Student: The target is a bacterial endonuclease: MTWHLYILRCCDGSLYTGIARDLQRRLHEHNHGARGARYTRSRRPVCLAYSERFESHGEALRREHQVKRMRREQKLALIRNPGLG

The starting nanobody, numbered sequentially, is: QVQLVESGGGLVQAGGSLRLSCAASGRDFEYYFMAWFRQAPGKEREFVAAVSSDGITKYADSVKGRFTISRDNAKNTVFLQMNSLKPEDTAVYYCAASLRGFRFSPNDPEDYWGQGTQVTVSS

Predicted structure:
Amino acid sequence: MTWHLYILRCCDGSLYTGIARDLQRRLHEHNHGARGARYTRSRRPVCLAYSERFESHGEALRREHQVKRMRREQKLALIRNPGLG
Amino acid sequence: QVQLVESGGGLVQAGGSLRLSCAASGRDFEYYFMAWFRQAPGKEREFVAAVSSDGITKYADSVKGRFTISRDNAKNTVFLQMNSLKPEDTAVYYCAASLRGFRFSPNDPEDYWGQGTQVTVSS
Repeated sequence: MTWHLYILRCCDGSLYTGIARDLQRRLHEHNHGARGARYTRSRRPVCLAYSERFESHGEALRREHQVKRMRREQKLALIRNPGLG
Repeated sequence: QVQLVESGGGLVQAGGSLRLSCAASGRDFEYYFMAWFRQAPGKEREFVAAVSSDGITKYADSVKGRFTISRDNAKNTVFLQMNSLKPEDTAVYYCAASLRGFRFSPNDPEDYWGQGTQVTVSS
């Protein structure tokens, strides 16, 4: 069962971290309608900045907690490392 | 699913220019990070340039100042403008798409790659 950890960049430049099973549907919800998060609804449009894939909900939750405690500079380091892999 | 088709490759003399295009099919193009990679014969595929979903660009050191990546989300297209071409730029150029940020893998089923377009720079 696939779960995604993701980071969004909001219109004000802030970063939002979440998890979802269907990443594309969740991204759509953040940008349209009422099923997004309160934080992102007031900061639309939001863009996908980063994601990681996990095989379990528990792994994704642990990663979400870890990423949410990161400072902005650490999150930006995750986002800005281009390459194969 | 996303399909990517590159075009614009060809033969050009050193010092010349080419513009590559990558047409994407599928939904939600605006959420994807897009990149160009290249592979010369006998070498590993190497990073050239990338553009994030919201327009942040990254370049390999070997192409900075000569190549420009851009995207047109209304047309589901990414471009690579290549100026001041050198014989060492000769390679097959591949377009790639990912939701994982600036990371692209031929082995990840959620990353997508085109078939490539040949660029040949003669002296």

The structures here are modelled, so every effect on binding is a prediction rather than a measurement.

What would you anticipate from S52A+K58E+P106E in the binder? K58 rests against the target's R80 and P82, P106 grazes its L84, and S52 has no steady contact.

Tutor: A large predicted improvement, and this mutant becomes the parent. E58 keeps the P82 contact and forms a salt bridge with R80, while A52 and E106 add no contacts. Replacing repulsion with attraction probably helps, though this mutant cannot separate the three substitutions.

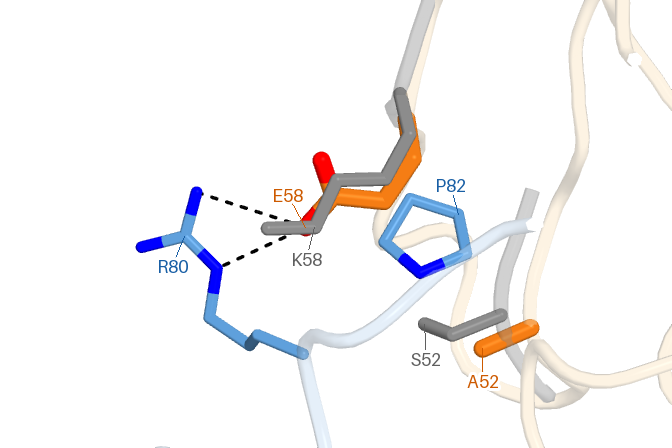
K58E and S52A, with old side chains gray, new ones orange, and target residues R80 and P82 blue. Dashes in these pictures mark polar contacts in a single prediction; a bond that most other predictions lack is treated as absent in the text.

Student: Binder R103 lies against the target's N81 and G85 and hydrogen-bonds to its backbone at N81 and L84. Is R103N worth it?

Tutor: Probably not; binding is predicted to fall sharply. The mutant cannot be placed reliably. Asparagine may be too short to reach that backbone.

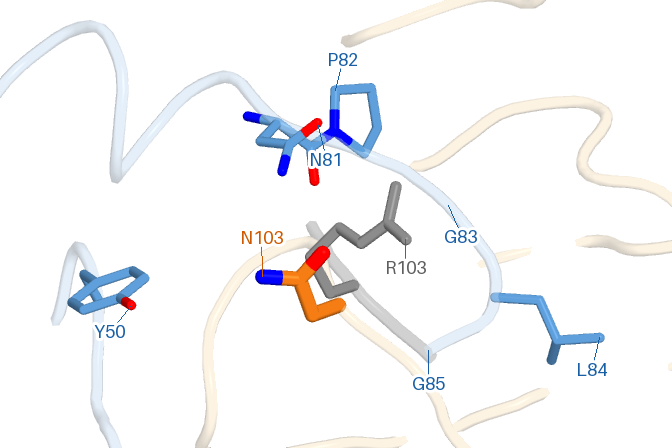
R103N beside the target's N81–G85 loop.

Student: Binder G101 just brushes target A49, Y50 and S51. How does G101I affect recognition?

Tutor: Predicted recognition suffers badly. No dependable complex emerges, perhaps because this spot needs glycine's small size or backbone flexibility.

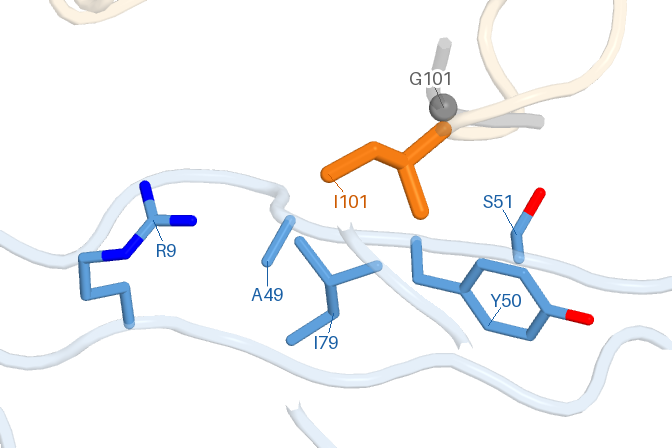
G101I overlaid on the parent's pose, near target A49, Y50 and S51.

Student: Binder D54 makes a salt bridge with target R9 and touches C47. Is binding diminished in D54Q?

Tutor: Yes, greatly, by prediction. Its placement is uncertain, but neutral glutamine cannot supply the charge that pairs with R9.

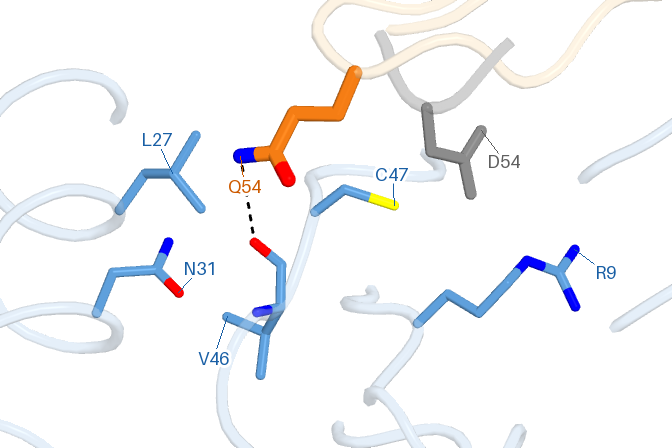
D54Q near target R9 and C47.

Student: Binder F104 forms backbone hydrogen bonds with target G83 and G85. What would you expect from F104L?

Tutor: A steep decline in predicted binding. Those bonds survive, but binder L99 loses target L23 and L48, and binder R100 loses target G85. The ring may help shape CDR3, the binder's third binding loop.

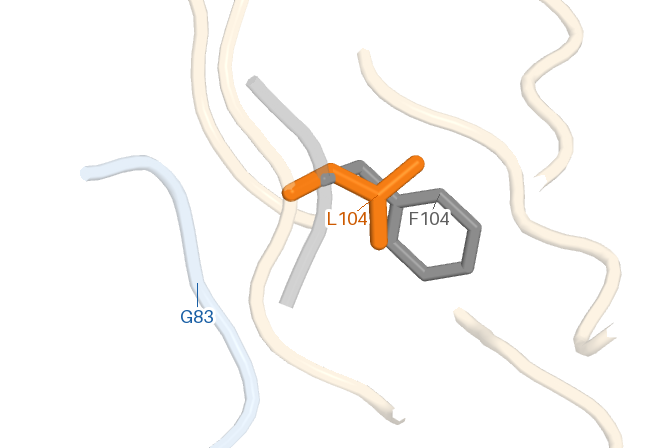
F104L beside target G83.

Student: Binder L99 nestles against target L23, Q24 and L48, and its backbone bonds to S51. Is L99V+G101Y+F104L, which also changes that glycine and phenylalanine, worthwhile?

Tutor: Probably not; computed binding drops heavily. There is no trustworthy pose to inspect. F104L is harmful alone, so the other substitutions' shares are unknown.

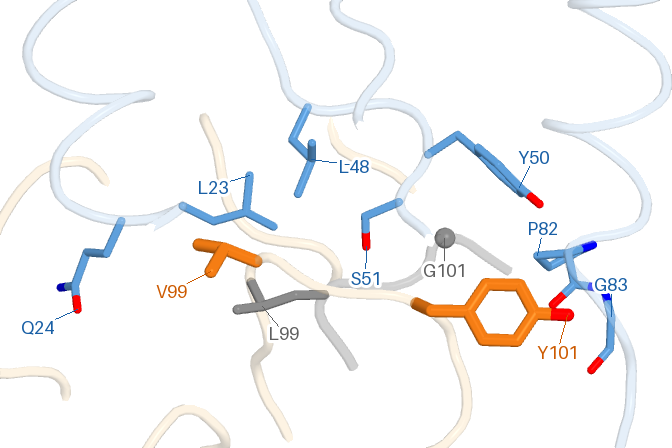
L99V and G101Y near target L23, Q24, L48 and Y50.

Student: Binder F33 sits against target L48 and A49, R103 holds the target's N81–G85 loop, and P109 skims its R53. What does F33M+R103Q+P109A do to recognition?

Tutor: It is predicted to suffer greatly. The complex is poorly defined. Losing R103 is a plausible cause, given R103N, but is not isolated here.

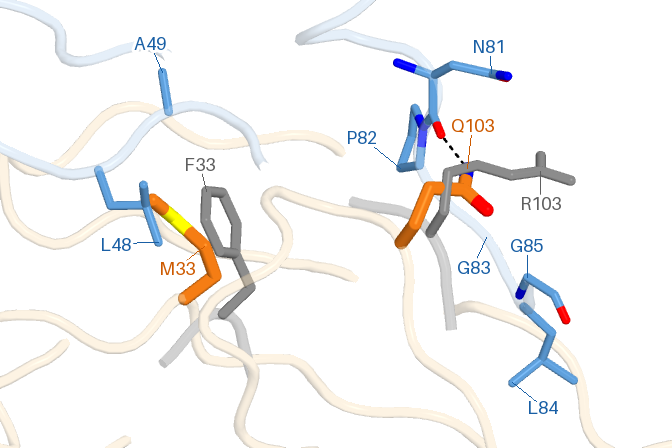
R103Q and F33M with target L48, A49 and N81–G85.

Student: Binder D28 hydrogen-bonds to target Q24. Does D28R diminish binding?

Tutor: No, predicted binding is enhanced, and this becomes the parent. R28 hydrogen-bonds to target H28, while binder Y32 takes over Q24. The longer side chain seems to add a partner without leaving Q24 unpaired.

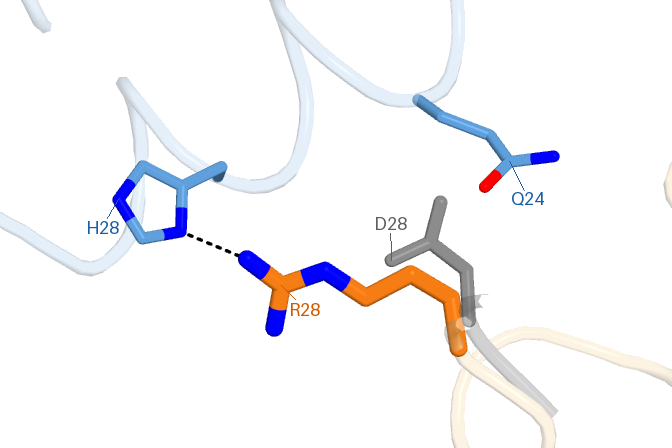
D28R with target Q24 and H28.

Student: Binder F102 leans on target P82 and bonds backbone to backbone with G83. What do you anticipate for F102L?

Tutor: A large predicted decline. Both contacts persist, yet binder R100 and R103 lose hydrogen bonds to target G85 and N81, respectively. This ring, too, may position its neighbours.

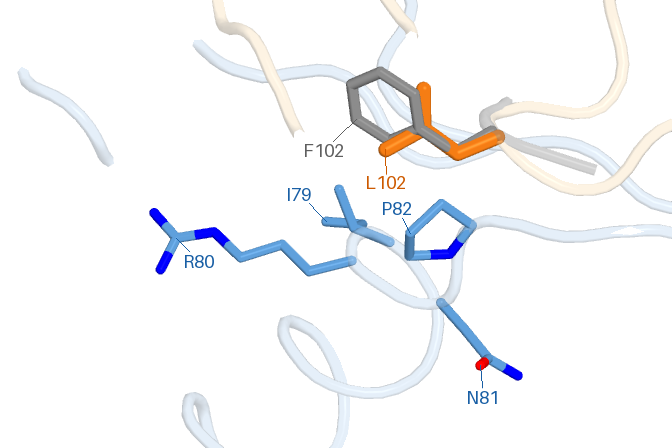
F102L near target N81 and P82.

Student: Binder R100 hydrogen-bonds to the target backbone at S51 and G85. Is R100E worth trying?

Tutor: Probably not; binding is expected to fall a long way. No reliable arrangement is found. Glutamate is shorter and lacks arginine's side-chain hydrogen-bond donors, which could cost the link to G85.

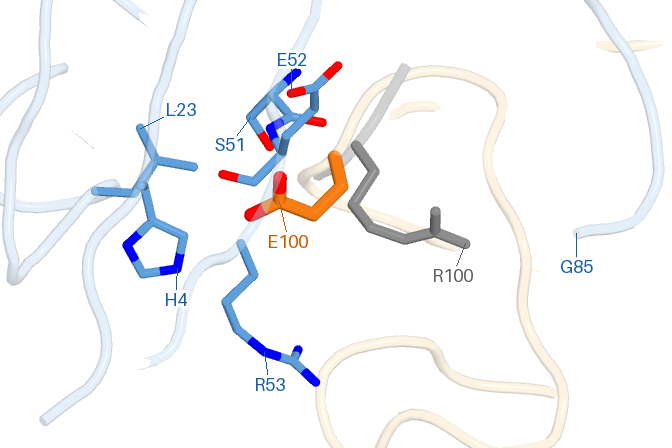
R100E overlaid on the parent's pose, near target S51, R53 and G85.

Student: Binder F33 contacts target L48 and A49, while D54 and D108 form salt bridges with the target's R9 and R53. How does recognition fare with F33Y+D54Y+D108K?

Tutor: Far worse, in the prediction. The pose is unresolved, but removing both acids and putting lysine near R53 is a likely combined cause.

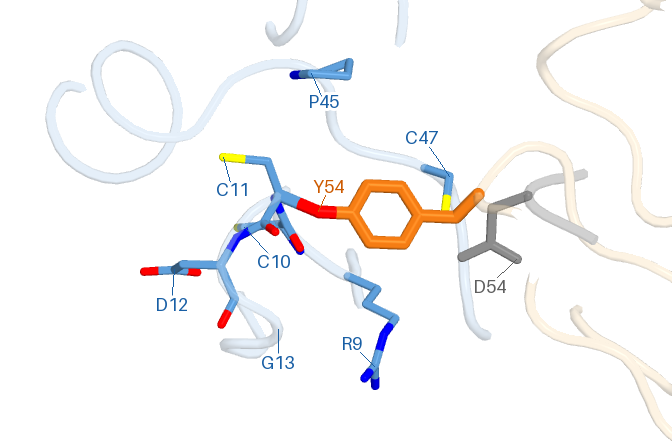
D54Y near target R9 and C47.

Student: Binder I56 lies against target R9. Is binding diminished with I56T?

Tutor: Yes, modelled binding is much weaker. T56 has no lasting target contact. The larger, nonpolar isoleucine probably supports R9 beside its salt bridge.

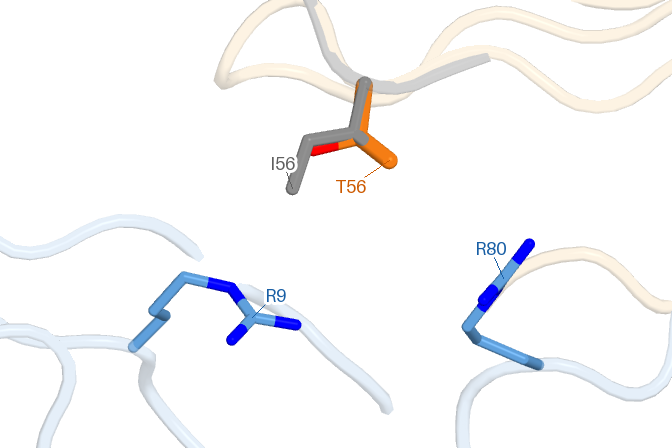
I56T with target R9 and R80.

Student: What would you expect from F33L+G101I+F104V? In the parent, these positions meet target L48 and A49, skim A49–S51, and bond to G83 and G85, respectively.

Tutor: A major decline in predicted binding. The binder shifts: I101 touches target C47 and bonds to L48's backbone, while L33 and V104 lose steady contact. Extra bulk at 101 and two missing rings may together unseat it.

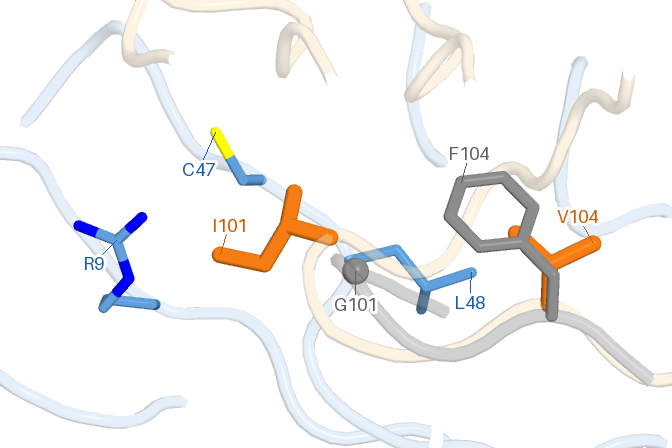
G101I and F104V near target R9, C47 and L48, with the parent overlaid on the mutant's pose.

Student: Binder Y31 rests on target Q24 and L27. Is Y31N worth it?

Tutor: Not for binding; essentially no change is expected, so the parent stays. N31 still touches L27 and hydrogen-bonds to Q24, while binder Y32 loses its Q24 bond, apparently an even trade.

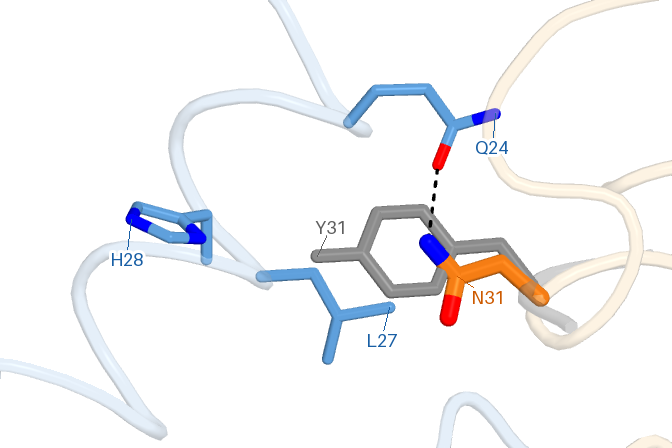
Y31N with target Q24, L27 and H28.

Student: Binder Y32 bonds to target Q24, F33 meets its L48 and A49, and R100 links its S51 and G85. How does Y32F+F33Y+R100V affect recognition?

Tutor: Computed recognition suffers severely. Y33 gains a bond to L48's backbone and V100 contacts target L48, Y50 and S51, but the hydrogen bonds from positions 32 and 100 vanish. Those losses may outweigh the gains.

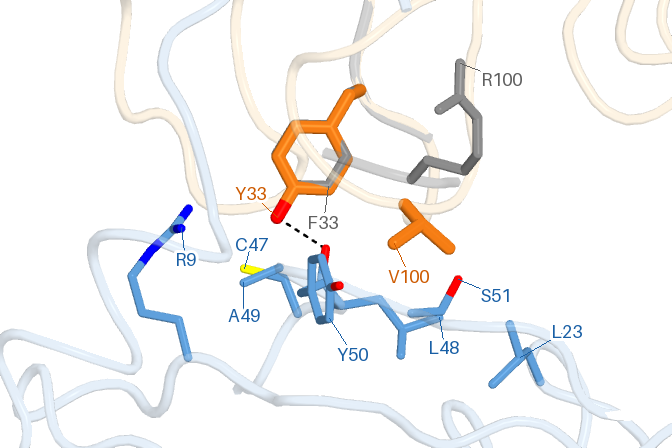
R100V and F33Y near target L48–S51, with the parent overlaid on the mutant's pose.

Student: Back to binder G101, lightly touching target A49–S51. Does G101L diminish binding?

Tutor: Yes, a large loss is predicted. As with G101I, no convincing complex forms, suggesting that bulk fits poorly here however it branches.

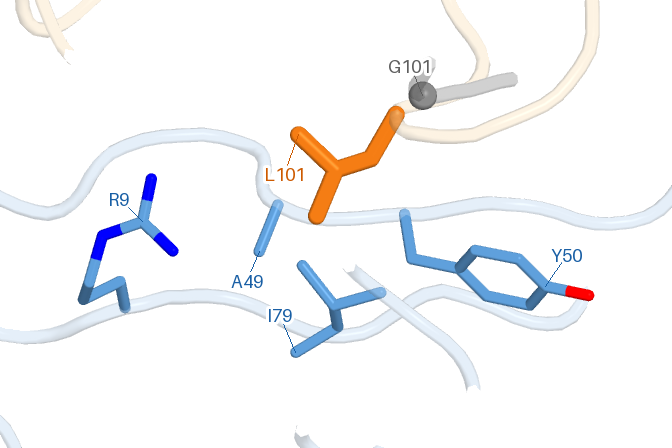
G101L overlaid on the parent's pose, near target A49, Y50 and I79.

Student: In the current parent, E58's steady contact is with target P82. What would you anticipate from the reversal E58K?

Tutor: A large predicted decline. K58 touches P82 and target R80, bringing two positive charges together. This isolates position 58 and supports the charge explanation for the first mutant.

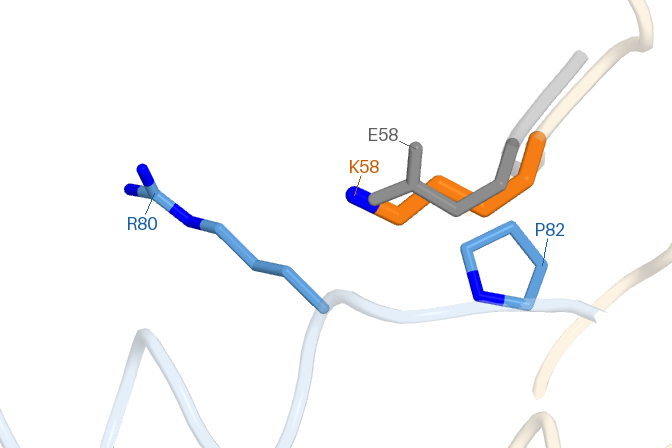
E58K with target R80 and P82.

Student: Binder S53 only grazes target C47 and L48. Is S53G worthwhile?

Tutor: Probably, yes. A gain in binding is predicted, and the substitution is kept. The contacts don't explain it: G53 has no steady partner, binder R103 loses a hydrogen bond to target N81, and target R53 loses its salt bridge with binder E110 while nearing the binder's positive R100.

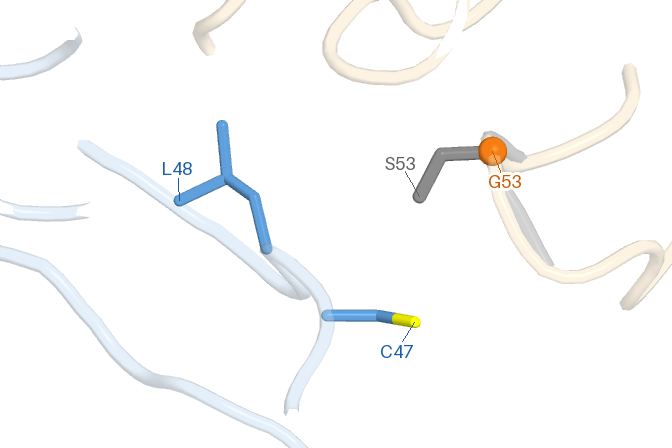
S53G near target C47 and L48.

Student: Which design comes out best?

Tutor: The one carrying D28R+S52A+S53G+K58E+P106E, predicted to bind far better than the start: QVQLVESGGGLVQAGGSLRLSCAASGRRFEYYFMAWFRQAPGKEREFVAAVAGDGITEYADSVKGRFTISRDNAKNTVFLQMNSLKPEDTAVYYCAASLRGFRFSENDPEDYWGQGTQVTVSS

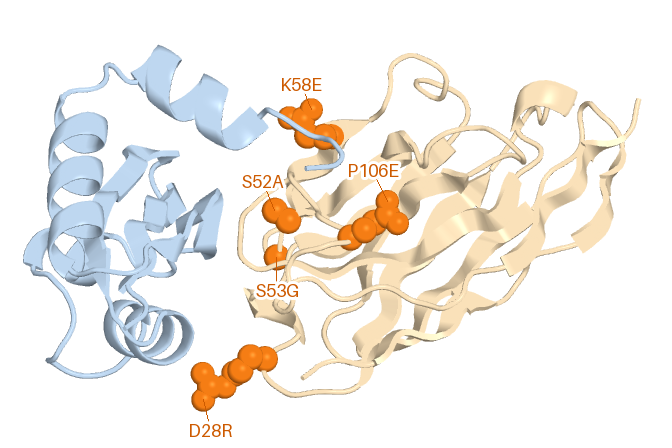
The final complex, with the target pale blue, the binder pale orange, and side chains that differ from the start as orange spheres.

Student: So what does this target want from a binder?

Tutor: The predictions favor a CDR3 that spans the target's L48–S51 strand and N81–G85 loop, largely through hydrogen bonds to their backbone. That means leucine at 99, arginines at 100 and 103, glycine at 101, and aromatic rings at 102 and 104. Binder F33 covers the strand, though it is never changed alone, and the untested framework residues F37, F47 and W113 cover the loop.

They also favor acids facing the target's arginines: binder D54 at R9, backed by nonpolar I56, E58 near R80 and, less certainly, D108 at R53. Arginine suits binder position 28, glycine suits 53, and 31 tolerates asparagine. Avoid bulk at 101, positive charge at 58, shortening the CDR3 arginines, and trading its phenylalanines for leucine, even when their own contacts survive.